Mutating an antibody Fv against a Rhodococcus BON domain-containing protein

Target sequence, which may be one domain of the protein: MRGVVGVSVTVDADHVEDIDVVGVALAEEGMRIDAVHRTIGIISGSVPASRLAALEAVPGVLAVELEQNVDIRRSGPEPW

Starting Fv: VH: QVQLVQSGAEVKKPGSSVKVSCKASGYTSSYDSINWVRQAPGQGLEWMGWIIPDNGDIYYNPKFKGRVTITADKSTSTAYMELSSLRSEDTAVYYCARLDIFTGMDYWGQGTTVTVSS VL: DIVMTQSPDSLAVSLGERATINCRSSQSLLSSLGISLLEWYQQKPGQPPKLLIYKASSRFSGVPDRFSGSGSGTDFTLTISSLQAEDVAVYYCFHRTLSKNTFGGGTKVEIK

Predicted starting complex, target first:
């Protein structure tokens, strides 16, 4: 029930140049970051559903949208 | 664990180009960048640019304007830095480093010595 | 462009004594989120640099607790509380704010 949900976070235009900092702040709120799309200002990943409101409160976040698929990152010896 | 292994030392003439490779092994995230940093003899560290291999995003230090090209080949997990129009002041050790967005440049290659002499 | 100025250029400290290295940025590195992407690197002769401190004050994995980072905004400090022989190295600050990555000029630490 306390499922991890996929999310797409839109970073507002005033913070796109600071997007790595926004990514760090999102991770501190419990988001696992899967991708940072610096040019278009989107950070995608997953978070416990109970933490969605916390992500929306991060400065620089314009929107948090649900993605229905959780992206499970492989661990192990394979590089990018 | 992540390892970065660089190509071997090069001796080049002024006006030529050098292409240094950096092969990554071990796990890394899609948003991590590979950074290139050089160090001339007796001098400090100088950041040259980065690439995010997963999507090809690139950023160059303007000081190298038009002379540096950074690329990546995802199929071989190898990043490349090419410096053109070499001058004697480009003599340096060239490093690649994996930058973890949350911590920093936590894994470094062993360095590649490039000597530019006439 | 953000300029990172380190001081002193070199520092001689007796074994077991405190070493203090300063780094000043030409612009504030403090984001509106209260985070400074400021790092400290150690480089020993003939070796690549090693990450010591990230986010101004967080110690990287495996780094001895005698290393600490502090500061905010434009002024940052790396402190080695009790200098050991293996701490002889050049130390660099580095920032990656707004993708404007820059190293400081370095501070050489020696045994007095």
């Amino acid at each position: 029930m306390r499922g991890v949900v996929g999310v797409s976070v839109t970073v507002d235009a005033d913070h796109v140049e600071d997007i790595d900092v926004v990514g760090v702040a999102l991770a501190e709120e419990g988001m696992r970051i899967d991708a940072v799309h610096r040019t278009i200002g989107i950070i995608s990943g997953s978070v416990p559903a109970s933490r969605l409101a916390a992500l929306e409160a991060v400065p620089g976040v314009l929107a948090v949208e649900l993605e229905q698929n959780v992206d499970i990152r492989r661990s192990g010896p394979e590089p990018w | 664990q992540v390892q970065l292994v660089q190509s071997g030392a090069e001796v080049k003439k002024p006006g030529s180009s050098v292409k240094v490779s950096c092969k990554a092994s071990g796990y890394t995230s899609s948003y991590d960048s590979i950074n290139w940093v050089r160090q001339a003899p007796g001098q400090g560290l100088e950041w040259m640019g980065w690439i995010i291999p997963d999507n090809g995003d690139i950023y160059y230090n303007p000081k190298f304007k038009g002379r540096v090209t950074i690329t990546a080949d995802k199929s071989t997990s190898t990043a490349y830095m090419e410096l053109s129009s070499l001058r004697s002041e480009d003599t340096a050790v060239y490093y690649c480093a994996r930058l973890d967005i949350f911590t920093g440049m936590d894994y470094w290659g062993q360095g590649t010595t490039v000597t530019v002499s006439s | 462009d953000i300029v990172m100025t380190q001081s002193p250029d070199s520092l001689a400290v007796s074994l077991g004594e405190r070493a203090t290295i300063n780094c000043r940025s030409s612009q504030s590195l403090l984001s509106s989120l209260g985070i400074s992407l400021l790092e400290w690197y150690q480089q020993k002769p003939g070796q690549p640099p090693k990450l010591l401190i990230y986010k101004a004050s967080s110690r990287f994995s495996g780094v001895p607790d005698r290393f600490s980072g502090s500061g905010s905004g434009t002024d940052f400090t790396l402190t080695i509380s009790s200098l050991q022989a293996e701490d002889v190295a050049v130390y660099y600050c580095f920032h990656r704010t707004l993708s404007k990555n820059t190293f400081g000029g370095g501070t050489k630490v020696e045994i007095k």

Every structure and outcome here is computed, and nothing has been measured. Antibody residues carry H: for the heavy chain or L: for the light chain, and target residues have no prefix. Numbering runs sequentially along each chain rather than following an antibody scheme.

The site centers on a target helix, I19 to E28, with exposed valines and acidic residues near both ends. In the starting model, CDR-L1 and CDR-H3 cover this helix, while CDR-L3 meets E17 and D18 in the preceding loop. CDR-H1 lies along the strand from I33 to H37, CDR-H2 faces R38, and several heavy-chain residues surround the terminal W80. Each mutant is built on the current lead and compared with it, beginning with the starting Fv.

Would you expect H:I52→K + L:L98→Y to loosen the modelled hold on the target?

Prediction: Yes, it loosens, and the starting Fv remains the lead. H:I52 in CDR-H2 rests against R38, so lysine there brings two positive charges together. In CDR-L3, L:Y98 keeps the leucine's contacts with E17 and D18 and adds a hydrogen bond to the E17 backbone. Repulsion from R38 is the likeliest cause, although neither mutation is tested alone.

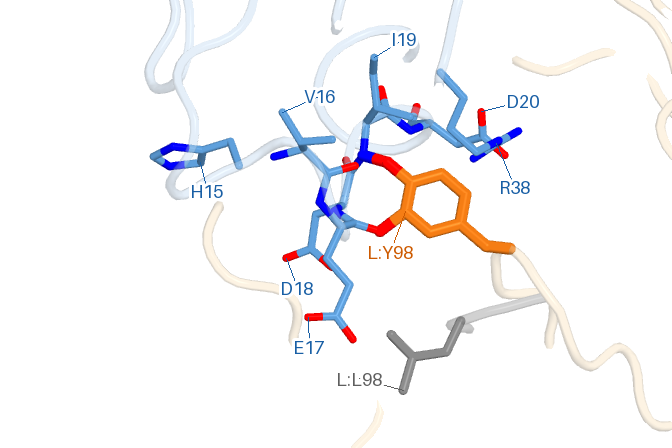
L:L98→Y near E17 and D18, with the old binder laid onto the new pose, the old side chain gray, the new one orange and target residues blue. In every panel, a dashed line is a polar contact in that particular model; a bond that most other predictions lack is treated as absent in the text.

Would L:T97→A + L:S99→F help or hurt the predicted interaction?

Prediction: Hurt, so both are dropped. These CDR-L3 positions initially only graze the acidic loop. The alanine brushes E17 instead of D18, and the phenylalanine settles against E17. Elsewhere, L:R96 gains a salt bridge with D20, so the contacts do not readily explain the decline. A nonpolar ring may simply be a poor neighbor for glutamate.

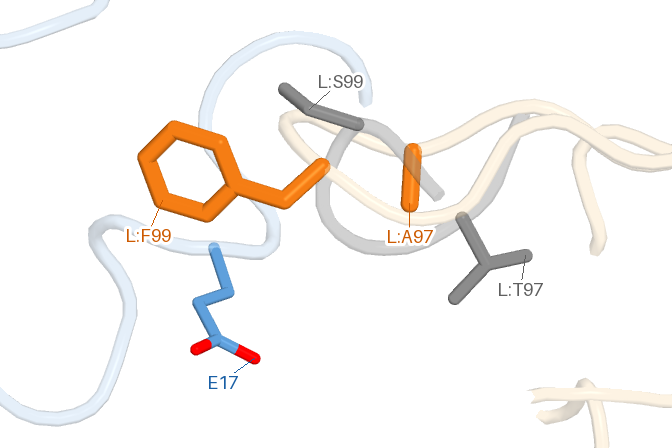
L:T97→A + L:S99→F near E17, with the old binder laid onto the new pose.

If we introduce H:S29→R + L:L98→K, does predicted binding go down?

Prediction: No, it holds about steady, and the lead is unchanged. Neither serine nor arginine at H:29 in CDR-H1 makes lasting contact with the target. L:K98 lies against E17 and forms a hydrogen bond to D18 through backbone, and the salt bridge from L:R96 to D20 appears again. Lysine looks compatible with this acidic loop, but the pair brings no net gain.

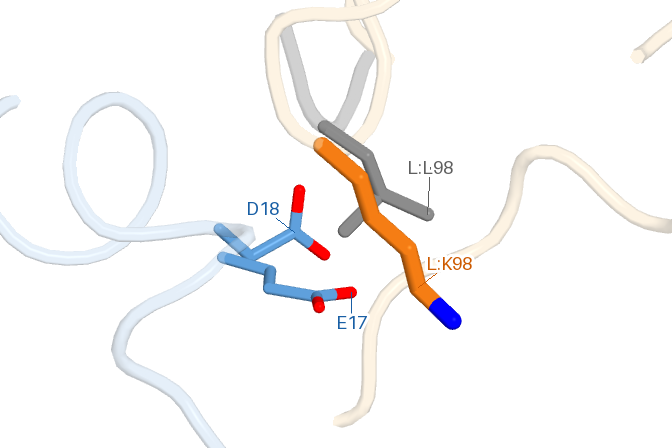
L:L98→K beside E17 and D18.

Does H:I52→Q tend to improve or spoil binding in the model?

Prediction: It tends to improve it, and this mutant becomes the lead. Where isoleucine only leans on R38, glutamine hydrogen-bonds to R38 and to the V36 backbone. Nearby, H:D57 gains hydrogen bonds to the backbone of R38 and T39, though the light chain loses some contact with V21 and E17. As the only mutation, glutamine earns the credit. Its neutral amide probably suits a spot that offers polar partners but, as the lysine mutant suggests, resists positive charge.

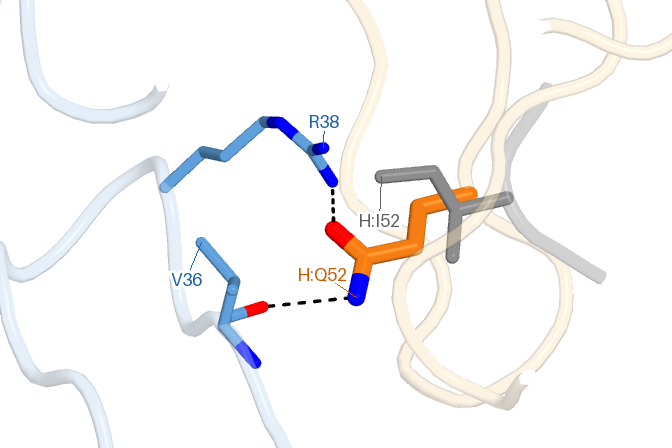
H:I52→Q beside V36 and R38.

Is L:S32→D + L:L98→K expected to bind less or more avidly than the current lead?

Prediction: More avidly, and both mutations are carried forward. In CDR-L1, aspartate preserves the serine's hydrogen bond to H15 and also fits against that residue. A carboxylate is a good partner for histidine, especially if the ring is protonated. L:K98 retains the backbone-mediated bond to D18 that leucine makes in this background. The earlier neutral result with L:K98 hints that aspartate matters more, but that mutant differed in other ways, so the gain belongs to the pair.

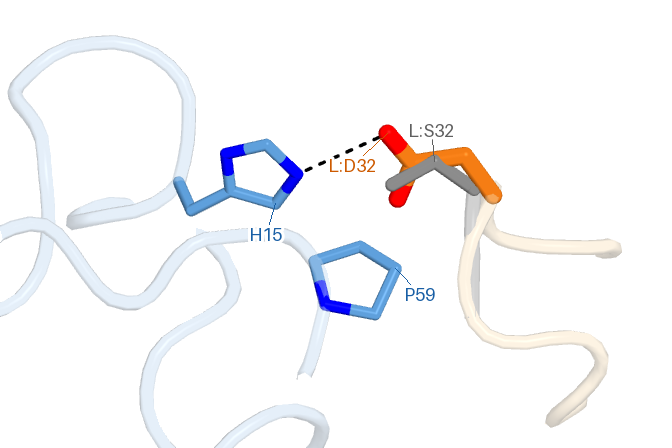
L:S32→D with H15 and P59.

Would you expect H:T28→I + L:S58→N to weaken the computed grip?

Prediction: No, the grip is about the same, and neither is kept. H:T28 in CDR-H1 touches P79 and W80. Isoleucine keeps only the W80 contact, while neighboring H:Y27 picks up E78 and P79, which may compensate. L:58 in CDR-L2 has no persistent target contact as either serine or asparagine.

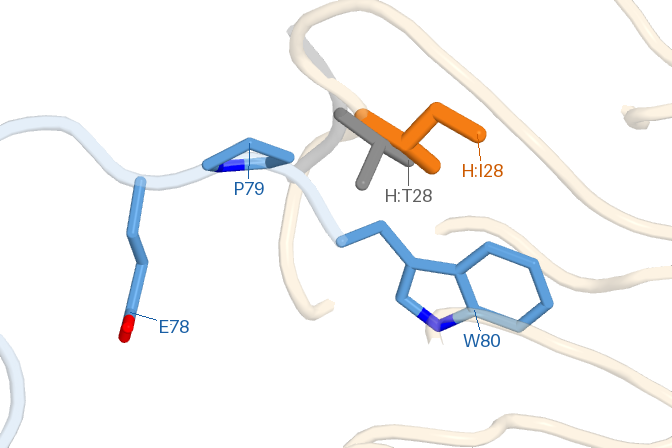
H:T28→I beside E78, P79 and W80.

Would H:S30→T + H:W50→Y help or hurt the modelled interaction?

Prediction: Hurt, and the lead stays as it is. Threonine in CDR-H1 keeps the serine's hydrogen bond to the D34 backbone, and tyrosine in CDR-H2 still lies against R38. The contacts therefore leave the decline unexplained. Tryptophan's broader ring may support the arginine better, or threonine's extra methyl may fit poorly beside the strand.

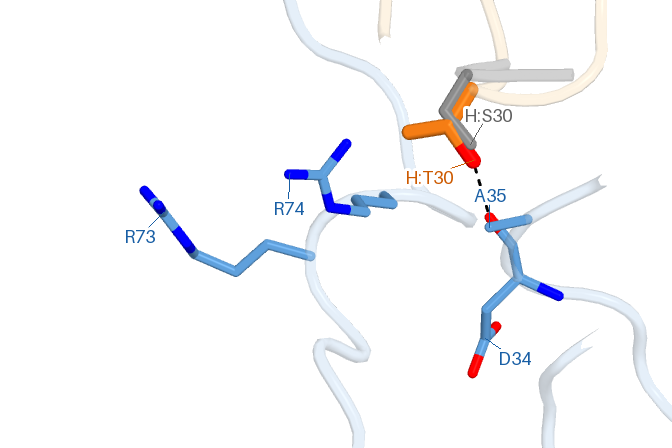
H:S30→T near D34 and A35.

If we introduce H:D57→E, does computed binding drop?

Prediction: No, it stays roughly level, so aspartate is retained. Both versions of this CDR-H2 residue hydrogen-bond to T39 and to the backbone of R38 and T39. The longer glutamate also lies against H37, R38 and T39, but the extra contact brings no evident benefit.

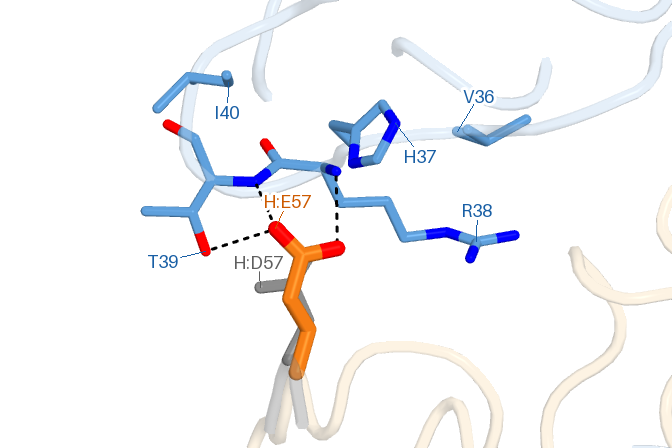
H:D57→E beside H37, R38 and T39.

Does L:D32→Q + L:R96→Y tend to improve or spoil predicted binding?

Prediction: It spoils it badly, and both are discarded. In the current lead, L:R96 in CDR-L3 forms a salt bridge with D20, whereas tyrosine hardly reaches that residue. L:Q32 still hydrogen-bonds to H15 but lacks the aspartate's charge and close fit, and L:K98 loses its bond to D18. Leaving D20 without its positive partner is a plausible main cause, though the two mutations cannot be separated.

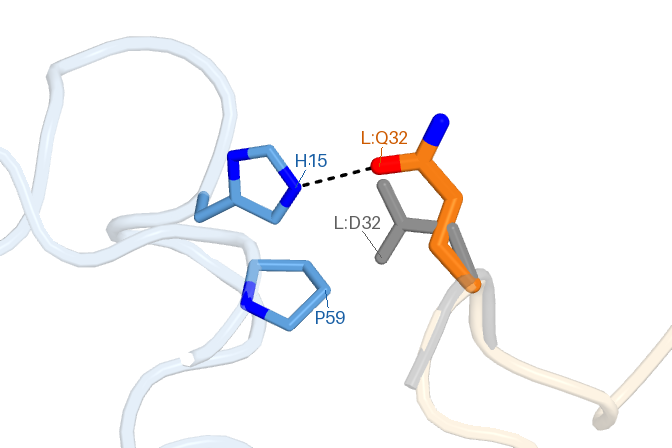
L:D32→Q with H15 and P59.

Should H:Y27→T + H:Y31→D bind less or more avidly than the current lead in the model?

Prediction: Less avidly, so both CDR-H1 tyrosines stay. H:Y31 spreads across I33, D34 and V36 and has a backbone-mediated hydrogen bond to R38, while aspartate contacts only A35. H:Y27 rests on P77, which threonine merely skims, and H:T28 loses W80. The pair probably gives up useful ring surface, and it also puts a negative charge near D34.

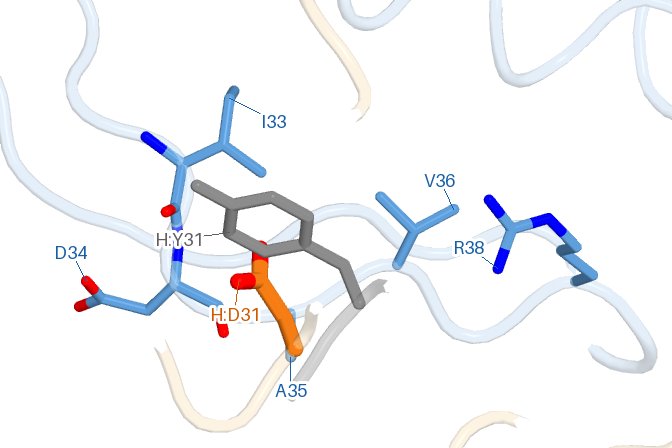
H:Y31→D near I33, D34, A35, V36 and R38.

Would you expect H:T28→I alone to loosen the predicted hold?

Prediction: No, the hold is essentially unchanged, and threonine stays. Isoleucine again keeps W80 and gives up P79, which H:Y27 takes over. Framework residue H:K74 also reaches W80. With the mutation isolated, greater hydrophobicity at this position appears to offer no advantage.

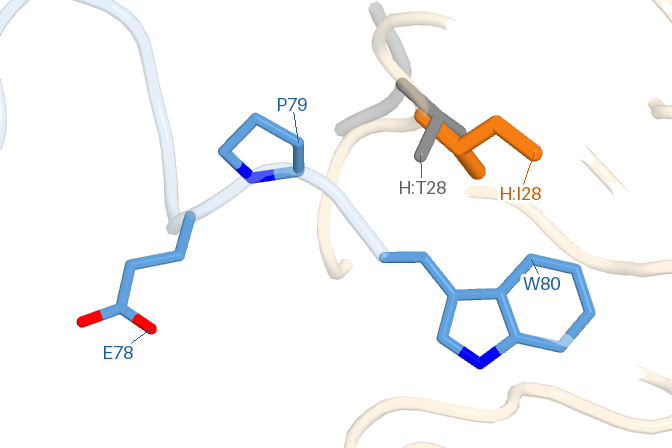
H:T28→I on its own, near E78, P79 and W80.

Would L:K55→R help or hurt the computed interaction?

Prediction: Neither, really, and lysine is kept. Either side chain at this CDR-L2 position forms a salt bridge with E28 near the end of the helix. Arginine adds contact with V24, while elsewhere H:T28 slips off W80. The shared positive charge may explain why the two residues fare alike.

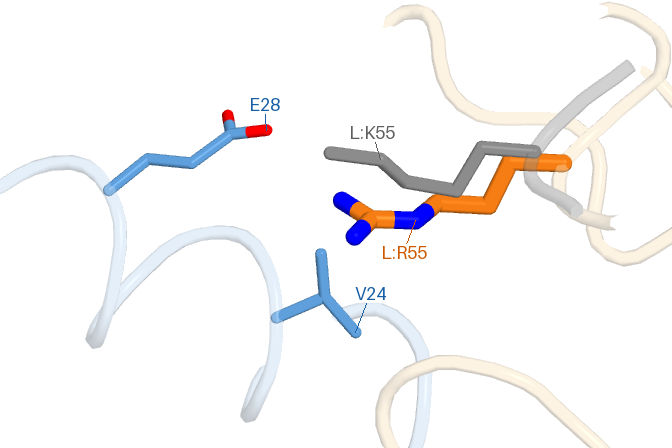
L:K55→R beside V24 and E28.

If we introduce H:S30→Y + L:D32→M, does modelled binding go down?

Prediction: Yes, it drops, and neither is adopted. Tyrosine gives up the serine's hydrogen bond to the D34 backbone and lies against R74 and W80 instead. Methionine touches H15 and P59 but loses the hydrogen bond to H15. Added bulk seems a poor trade for these polar contacts. The bonds may not be the whole story, since the mutants containing H:T30 and L:Q32 keep them and also fare worse.

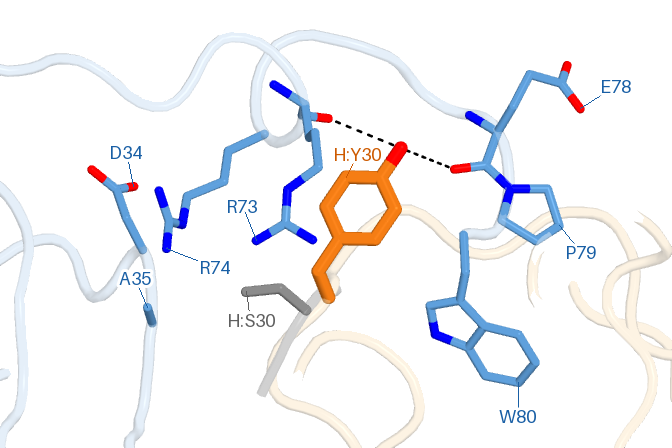
H:S30→Y with D34, R74 and W80.

Does H:S33→T + L:S99→R tend to improve or spoil computed binding?

Prediction: It tends to improve it, and this mutant takes the lead. H:S33 in CDR-H1 has no lasting target contact, and threonine only grazes R38. L:S99 meets E17 through a hydrogen bond between backbones. Arginine instead lies along E17 and hydrogen-bonds to the backbone of V16 and R38, linking two target loops. Its reach and hydrogen-bond donors, which the earlier phenylalanine lacks, make it the likelier contributor, though it is not tested alone.

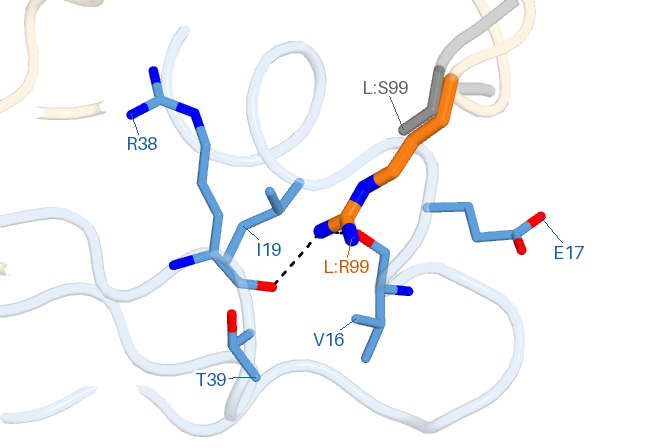
L:S99→R among V16, E17 and R38.

Is H:D57→S predicted to bind less or more avidly than the current lead?

Prediction: About equally avidly, so aspartate remains. Serine keeps a hydrogen bond to T39 but loses those to the backbone of R38 and T39, with no clear penalty. Together with the glutamate result, this suggests that neither charge nor length is critical here.

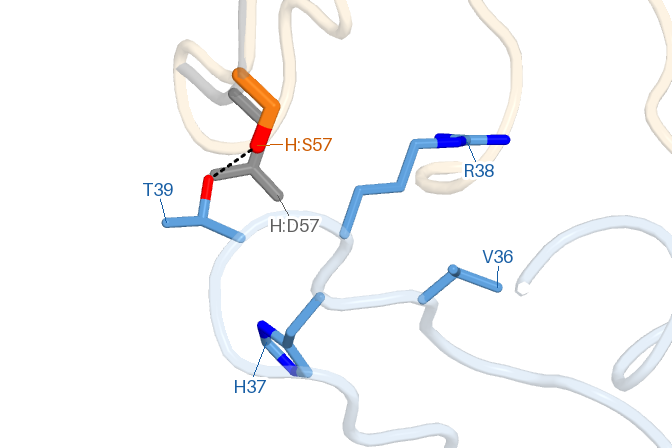
H:D57→S beside R38 and T39.

The best design overall carries H:S33→T + H:I52→Q + L:S32→D + L:L98→K + L:S99→R. It is predicted to bind far better than the starting Fv, and its interface is modelled with confidence.

Final Fv: VH: QVQLVQSGAEVKKPGSSVKVSCKASGYTSSYDTINWVRQAPGQGLEWMGWIQPDNGDIYYNPKFKGRVTITADKSTSTAYMELSSLRSEDTAVYYCARLDIFTGMDYWGQGTTVTVSS VL: DIVMTQSPDSLAVSLGERATINCRSSQSLLSDLGISLLEWYQQKPGQPPKLLIYKASSRFSGVPDRFSGSGSGTDFTLTISSLQAEDVAVYYCFHRTKRKNTFGGGTKVEIK

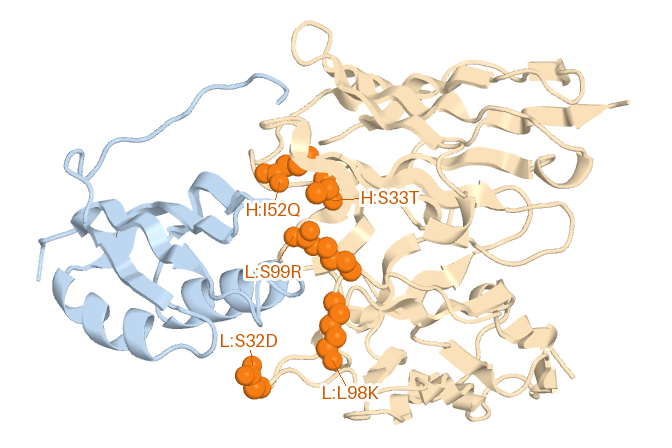
The whole final complex, with the target pale blue, the binder pale orange and side chains that differ from the start shown as orange spheres.

The predictions favor a binder with a nonpolar center and well-matched polar residues around it. L:L33, L:I35, L:L37 and H:F102 cover the helix around V21 and V24, while H:A24, H:I34 and H:P53 help enclose W80, although none of these is varied. Positive side chains suit the helix's acids, with arginine at L:96 for D20 and lysine or arginine at L:55 for E28. The preferred combinations also put aspartate at L:32 beside H15, lysine at L:98 by the acidic loop, and arginine at L:99 within reach of the V16 and R38 backbone.

Along the strand and near R38, the clearest predicted preference is a neutral hydrogen-bonding glutamine at H:52. The models also favor keeping serine at H:30, tyrosine at H:27 and H:31, and tryptophan at H:50, while H:28 and H:57 tolerate the alternatives tried. On the evidence of paired mutations, they disfavor placing lysine at H:52 next to R38, removing the charged partner of D20, shrinking the aromatic contacts, and replacing small polar residues with bulky, largely nonpolar ones.